# Designing a minibinder against an antibiotic biosynthesis monooxygenase

The starting design is a 94-residue helical minibinder that faces its target, an antibiotic biosynthesis monooxygenase from Actinomycetes, with helices 3 and 4.

Target sequence: MTHAGLWTVLEHRVEGDDAQRALIDALAVVHERWLPRFPGYHSTQFLASPDGRRVLSIVRWTSEADLASFEASGDHQAVMADVEAALATVPGLLDANLSRFHPVRQVQALTDPTRP

Starting binder: SELDELFEEAKVEVDALMAAAEAGDPKGVEKYRARFIEKSKEFRERYEEYIRRVDPKKADENVSYLDKMIGYAENGDLRGARRMYDFFATYVFN

A model of the two together, with the target as the first chain:
């Protein structure tokens, strides 16, 4: 049995909290503009490290095939051009690393164990 | 792989280029810019052969990013060249 979902985890290193904030804001605009319309897109979470030096962008896709369909779509080049343009607006951007993961297991908080 | 090695060779040169620029070393900047352009063109040629074989639908788009990267370096836009290298490494060739 293969795992269905596919998460992309993008880590950017930045010079400080101004760059961190600028990066999240710039990428959020691009994600909000494009990604929700693609089948299989679930969500993007932007995480800011407390030291101001890193940003994680976690994009959740319901399947690897849906991510592949996005990457093969006629809009993909336009999306990537918007990403490149957004990155160009961020002073203090150092480097990045993109990783892919299958979600395997999730433990959740109790919804309200005191109610029947 | 041969593509991974060529791309890493370009990384070595763009890292040195940015270090030379930060140090205010104009002779170093010219040397490493020329080397980066040379290595990037070598990678571009081999990458295009590869991508046209394995995923021809993406070839024009992906090669256009490398042309943009090389163009930044040729025009002396060092930050643009570094940014496009990182973009390609992150989003295209990972």
């Amino acid at each position: 049995m293969t795992h269905a979902g596919l998460w992309t985890v993008l880590e950017h290193r930045v010079e400080g909290d101004d760059a961190q904030r600028a990066l999240i804001d710039a990428l959020a605009v691009v994600h909000e503009r494009w990604l929700p319309r693609f089948p299989g897109y679930h969500s993007t979470q932007f995480l800011a490290s407390p030291d101001g030096r890193r940003v994680l962008s976690i994009v959740r896709w319901t399947s690897e095939a849906d991510l592949a369909s996005f990457e093969a779509s006629g809009d993909h080049q336009a999306v990537m051009a918007d990403v490149e343009a957004a990155l160009a607006t961020v002073p203090g951007l150092l480097d990045a690393n993109l990783s892919r993961f299958h979600p395997v297991r999730q433990v959740q908080a109790l919804t309200d164990p005191t109610r029947p | 792989s041969e593509l991974d090695e060529l791309f890493e060779e370009a990384k070595v040169e763009v890292d040195a280029l940015m270090a030379a620029a930060e140090a205010g070393d104009p002779k170093g900047v010219e040397k490493y810019r020329a080397r980066f352009i040379e290595k990037s063109k070598e990678f571009r040629e081999r990458y295009e052969e590869y991508i046209r074989r394995v995923d021809p639908k993406k070839a024009d788009e992906n090669v256009s990013y490398l042309d943009k990267m090389i163009g930044y370096a040729e025009n002396g836009d060092l930050r643009g060249a570094r940014r496009m290298y990182d973009f390609f490494a992150t989003y295209v060739f990972n």

On binder helix 3, Lys58 and Lys68 form salt bridges with target Glu71 and Glu84, respectively, while Glu61 hydrogen-bonds to target His76. On helix 4, Phe87 and Tyr91 cover a largely hydrophobic target patch around Met80 and Val83, with Arg83, Met84 and Thr90 touching the surface nearby.

All structures here are computed, and each substitution's effect is inferred from the predicted interface rather than measured. Every trial modifies the best design so far, called the reference.

## Trial 1: Lys58Arg and Arg83Lys

Binder Lys58 pairs with target Glu71, and binder Arg83 rests against target Ala88. With both swapped, the design underperforms in silico. Arg58 trades the salt bridge for hydrogen bonds to target His76 and the backbone of Glu71 and Ala72, while binder Glu61 loses its bond to His76. Lys83 shifts toward target Val90 and Leu93. Both charges are preserved, so side-chain geometry may matter, though either substitution could be responsible.

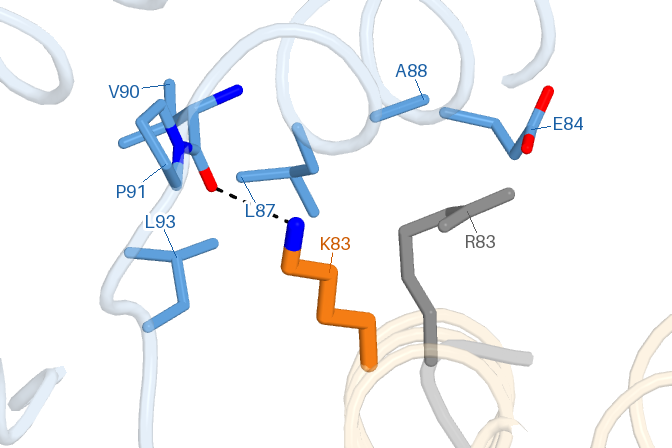
Binder Arg83Lys near target Ala88, Val90 and Leu93, with the old side chain gray, the new one orange and target residues blue. Dashes in these pictures mark polar contacts in a single prediction; the discussion ignores those that don't recur across predictions.

## Trial 2: Arg83Tyr

Binder Arg83, on helix 4 beside target Ala88, now changes alone. The result is a large predicted loss. No reliable binding arrangement emerges, so any explanation is tentative: a rigid, neutral ring may be a poor substitute for a flexible, charged chain.

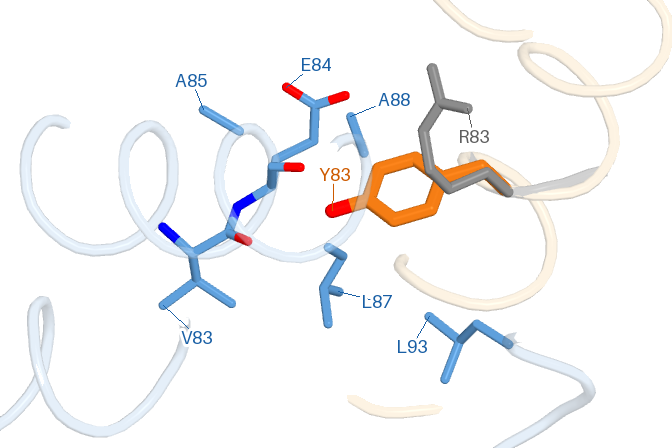
Binder Arg83Tyr, overlaid on the reference pose, near target Glu84, Leu87 and Ala88.

## Trial 3: Arg83Ala

The same arginine next to target Ala88 is trimmed to a methyl group. This is predicted to destabilize the complex greatly. The binder's placement is again uncertain. Since small and bulky replacements both suffer, arginine probably contributes something of its own, such as reach or charge.

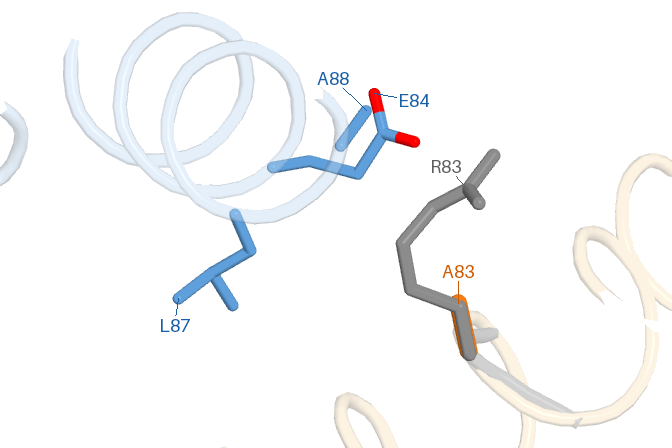
Binder Arg83Ala, superimposed on the reference pose, with target Glu84, Leu87 and Ala88.

## Trial 4: Tyr65Pro

Binder Tyr65, in helix 3, only grazes target Gln77 and Met80. The proline variant outperforms it by a wide margin in silico and becomes the reference.

Pro65 makes no lasting target contact. Elsewhere, binder Asp86 engages target Asp95 and the Ala96 backbone, binder Lys58 exchanges its salt bridge for a bond to the target Glu71 backbone, and binder Glu61 releases target His76. Proline usually strains a helix and may shift how the binder sits, but the contacts do not clearly explain the gain.

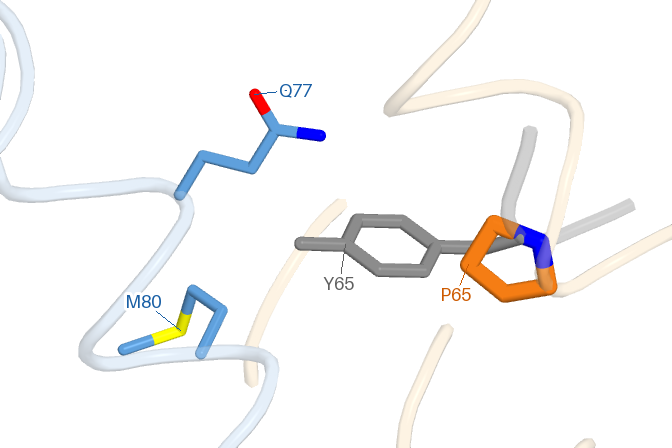
Binder Tyr65Pro beside target Gln77 and Met80.

## Trial 5: Glu61Ser and Val92Ile

Binder Glu61 lies against target Gln77, while Val92 on helix 4 has no consistent partner. The double variant is predicted to bind more tightly, and both substitutions carry forward.

Ser61 hydrogen-bonds to target Gln77, as does the backbone of binder Lys57, and Ile92 reaches target Met80. A short hydroxyl side chain may allow a closer approach, while isoleucine's extra carbon extends the hydrophobic contact. Their separate contributions are unknown.

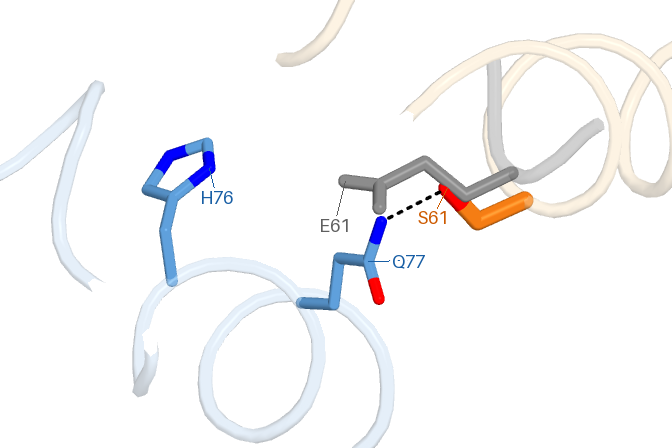
Binder Glu61Ser with target His76 and Gln77.

## Trial 6: Met84Ser

Binder Met84 leans on target Glu84. Serine leaves the prediction essentially unchanged, so the reference keeps methionine. The shorter side chain no longer holds a target contact, suggesting that this bit of packing contributes little.

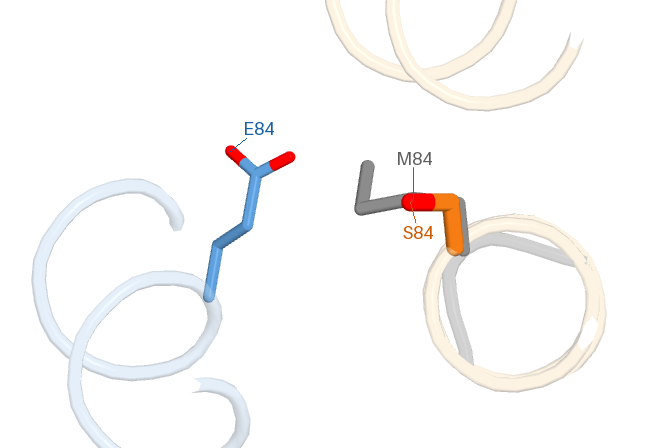
Binder Met84Ser opposite target Glu84.

## Trial 7: Arg83Lys and Asp86Glu

Binder Arg83 now lies along target Leu87 and Ala88, while binder Asp86 touches target Asp95 and hydrogen-bonds to the Ala96 backbone. Changing both is expected to hurt badly.

Lys83 bonds to the backbone of target Leu87 and Val90 and touches Leu93. Glu86 keeps the backbone bond, but binder Thr90 loses target Asn97 and Leu98. Helix 4 may sit less well against that strand, though the cause cannot be assigned to either substitution.

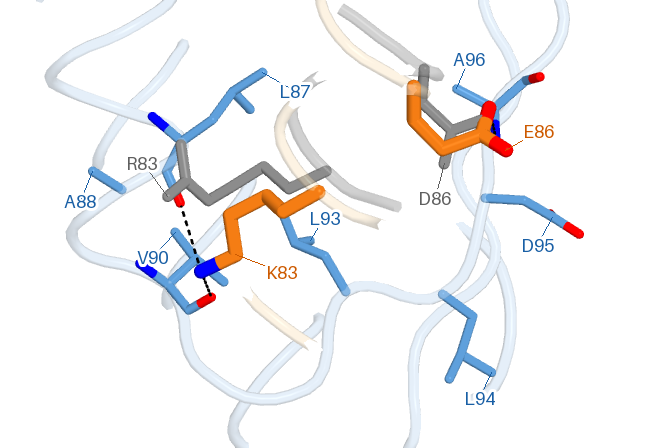
Binder Arg83Lys and Asp86Glu near target Leu87, Val90, Leu93, Asp95 and Ala96.

## Trial 8: Phe87Leu

Binder Phe87 nestles among Met80, Val83, Glu84 and Leu87 of the target helix. With leucine, the design is predicted to bind far more weakly. The new side chain misses target Met80, binder Thr90 loses target Ala96 and Asn97, and the binder Lys57 bond to target Gln77 disappears. Hydrophobicity alone seems insufficient without the ring's breadth.

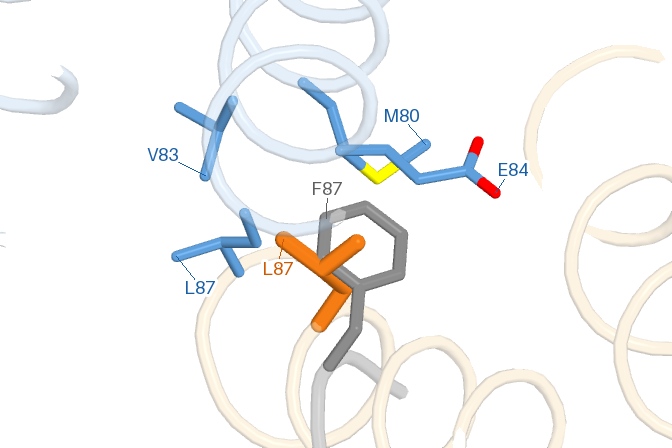
Binder Phe87Leu among target Met80, Val83, Glu84 and Leu87.

## Trial 9: Phe87Tyr

This substitution adds a hydroxyl to the binder ring lying against target Met80, Val83, Glu84 and Leu87. A large predicted loss follows. The complex cannot be modelled with confidence; plausibly, the site offers the hydroxyl neither room nor a hydrogen-bond partner.

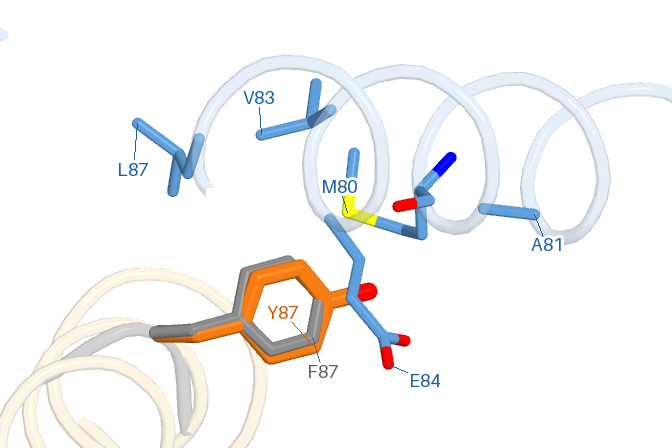
Binder Phe87Tyr, laid onto the reference pose, near target Met80, Ala81, Val83, Glu84 and Leu87.

## Trial 10: Pro65Tyr

Binder Pro65, which now just brushes target Glu84, reverts to tyrosine. The reversion is predicted to stabilize the complex and becomes the reference.

Tyr65 now hydrogen-bonds to the target Ala81 backbone and lies against Glu84, unlike in the starting design. Binder Arg83 also gains a salt bridge to target Glu84, while binder Ser61 loses packing against Gln77 but keeps its hydrogen bond. Opposite substitutions have each helped here, suggesting that tyrosine's value depends on context, which now includes binder Ser61 and Ile92.

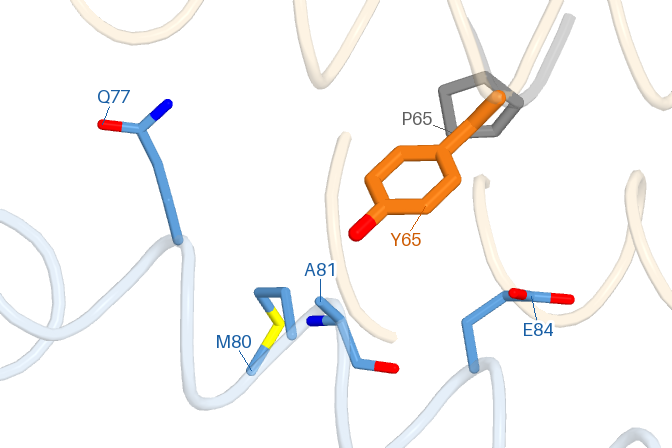
Binder Pro65Tyr with target Gln77, Met80, Ala81 and Glu84.

## Trial 11: Met84Ile and Ile92Val

Binder Met84 touches target Glu84, and binder Ile92 touches target Met80. This pair of substitutions underperforms in silico. Ile84 retains its contact, but Val92 falls short of Met80. Because position 84 tolerated serine, shortening residue 92 is the likelier cause, although a cost from isoleucine's branching at 84 remains possible.

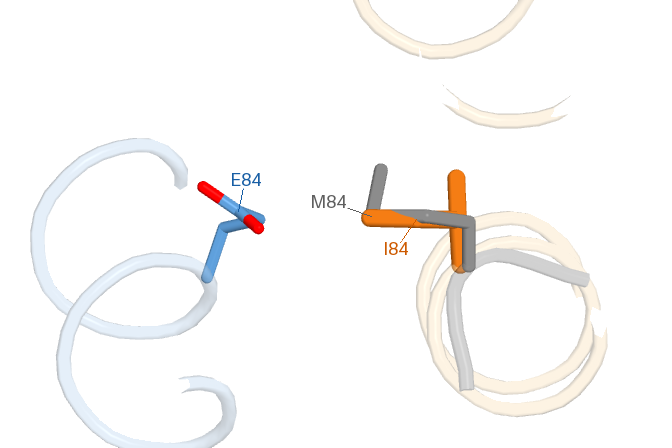
Binder Met84Ile next to target Glu84.

## Trial 12: Arg82Lys and Phe87Ser

Binder Arg82 skims target Leu94 and Asp95, while Phe87 fills the site by target Met80 and Val83. Together, the substitutions are predicted to destabilize the complex severely.

Lys82 forms a salt bridge with target Asp95, but binder Asp86 also comes close to that like charge. Ser87 hardly reaches the target, and several helix 3 contacts disappear. Losing the ring probably dominates, given the earlier single substitutions there.

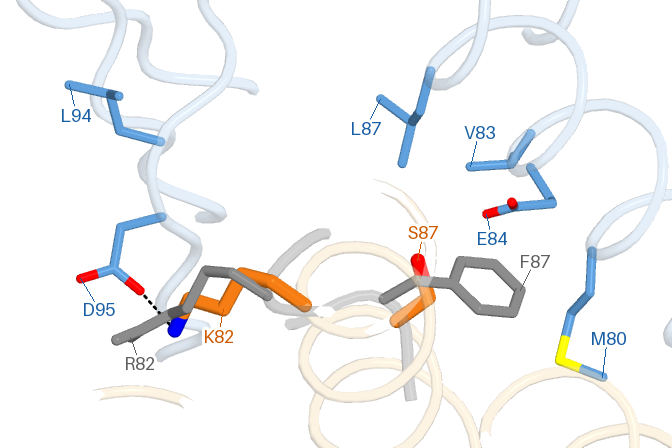
Binder Phe87Ser and Arg82Lys with target Met80, Val83, Glu84, Leu87, Leu94 and Asp95.

## Trial 13: Arg79Lys

Binder Arg79, on helix 4, forms a salt bridge with Glu15 in a target loop. Lysine brings no clear predicted gain or loss, so arginine stays. The salt bridge survives, suggesting that either positive side chain serves here.

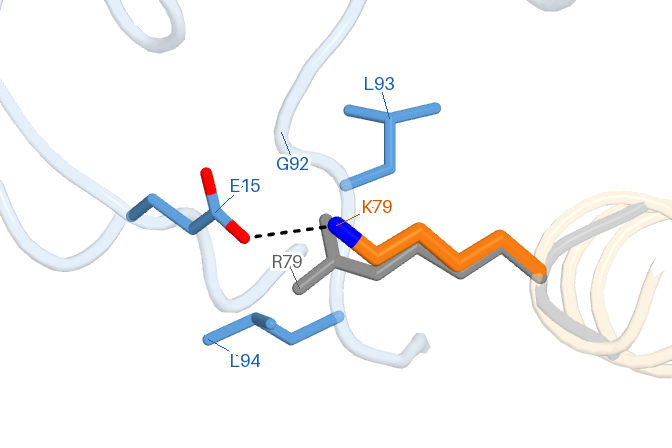
Binder Arg79Lys near target Glu15, Gly92, Leu93 and Leu94.

## Trial 14: Arg82Asn and Tyr91His

Binder Arg82 sits loosely by target Leu94 and Asp95, and binder Tyr91 covers target Leu10, Met80 and Val83. The variant underperforms sharply in silico.

Asn82 bonds to the target Leu94 backbone, but His91 no longer reaches Leu10, and binder Asn94 loses target Leu98 and Arg100. A smaller, more polar ring may suit this greasy patch poorly, although histidine is not tested alone.

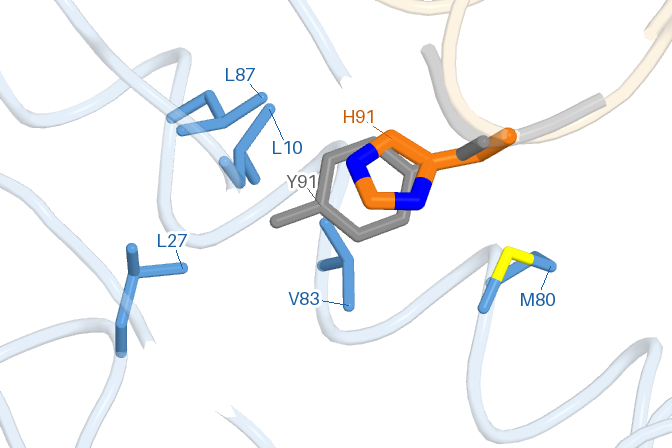
Binder Tyr91His among target Leu10, Leu27, Met80, Val83 and Leu87.

## Trial 15: Arg82Lys and Phe87Trp

Binder Arg82, at the fringe of target Leu94 and Asp95, again becomes lysine, while the Phe87 ring by target Met80 and Val83 is enlarged. Predicted binding is much weaker.

Trp87 keeps the packing and bonds to the target Met80 backbone, and Lys82 pairs with target Asp95. However, binder Lys57, Lys58 and Tyr65 lose hydrogen bonds, and binder Asp15 and Asp86 approach the negative Asp95. The larger ring may displace helix 3, but Lys82 could share the blame.

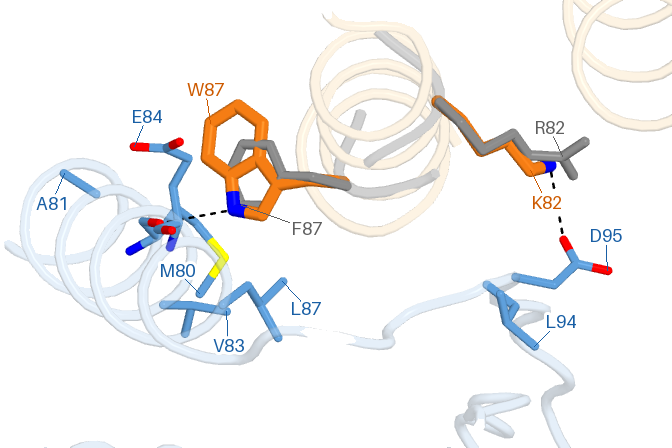
Binder Phe87Trp and Arg82Lys with target Met80, Val83, Glu84, Leu87 and Asp95.

## Trial 16: Arg83Ile

Binder Arg83 pairs with target Glu84 and stretches along Leu87 and Ala88. Isoleucine is expected to hurt substantially. It touches target Leu93 instead, and a regained bond from binder Asp86 to the target Ala96 backbone does not compensate. A short, neutral side chain apparently cannot replace arginine's combination of reach and charge.

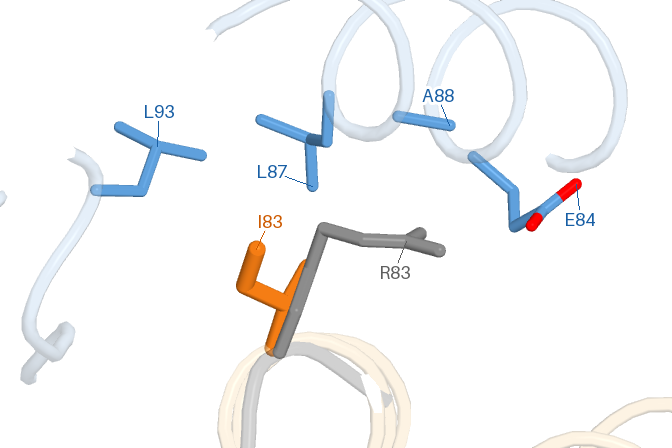
Binder Arg83Ile near target Glu84, Leu87, Ala88 and Leu93.

## The final design

The best design comes from trial 10. It differs from the start only by Glu61Ser and Val92Ile, yet outperforms it by a large margin in silico, with a confidently predicted interface.

Final binder: SELDELFEEAKVEVDALMAAAEAGDPKGVEKYRARFIEKSKEFRERYEEYIRRVDPKKADSNVSYLDKMIGYAENGDLRGARRMYDFFATYIFN

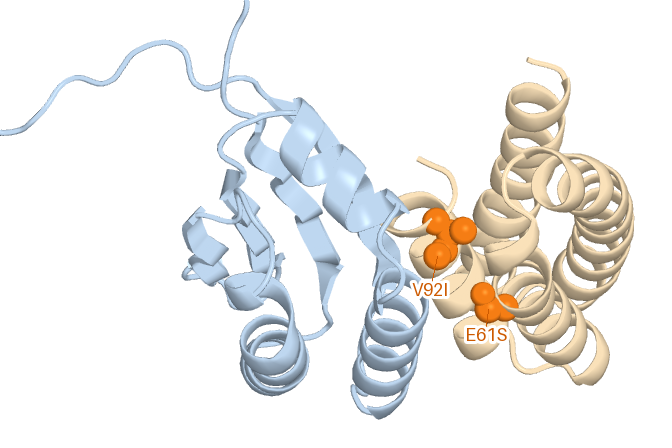
The final complex, with the target pale blue, the binder pale orange and side chains that differ from the start as orange spheres.

## What this target wants from a binder

The predictions favor hydrophobic coverage of target Met80, Val83, Leu87 and Leu10 by binder helix 4. The clearest preference is for phenylalanine at binder position 87, where smaller, larger and hydroxylated replacements all appear in much poorer designs. Tyr91 and Ile92 extend that coverage, although the evidence for them comes from paired substitutions.

Around this core, the predictions favor arginine at binder position 83, spanning target Glu84, Leu87 and Ala88. On helix 3, the best design uses a small hydrogen-bonding serine at 61 for target Gln77, tyrosine at 65 for the Ala81 backbone, and Lys68 for Glu84. Binder Asp86, Thr90 and Asn94 line the target strand from Asp95 to Arg100. There is more freedom at binder position 79, which accepts either arginine or lysine, and at 84, which tolerates serine.

Avoid neutral residues at binder position 83, and be cautious with lysine there or with acidic groups crowding target Asp95. New hydrogen bonds and salt bridges often appear in designs predicted to bind more weakly, so judge each against what the rest of the interface gives up.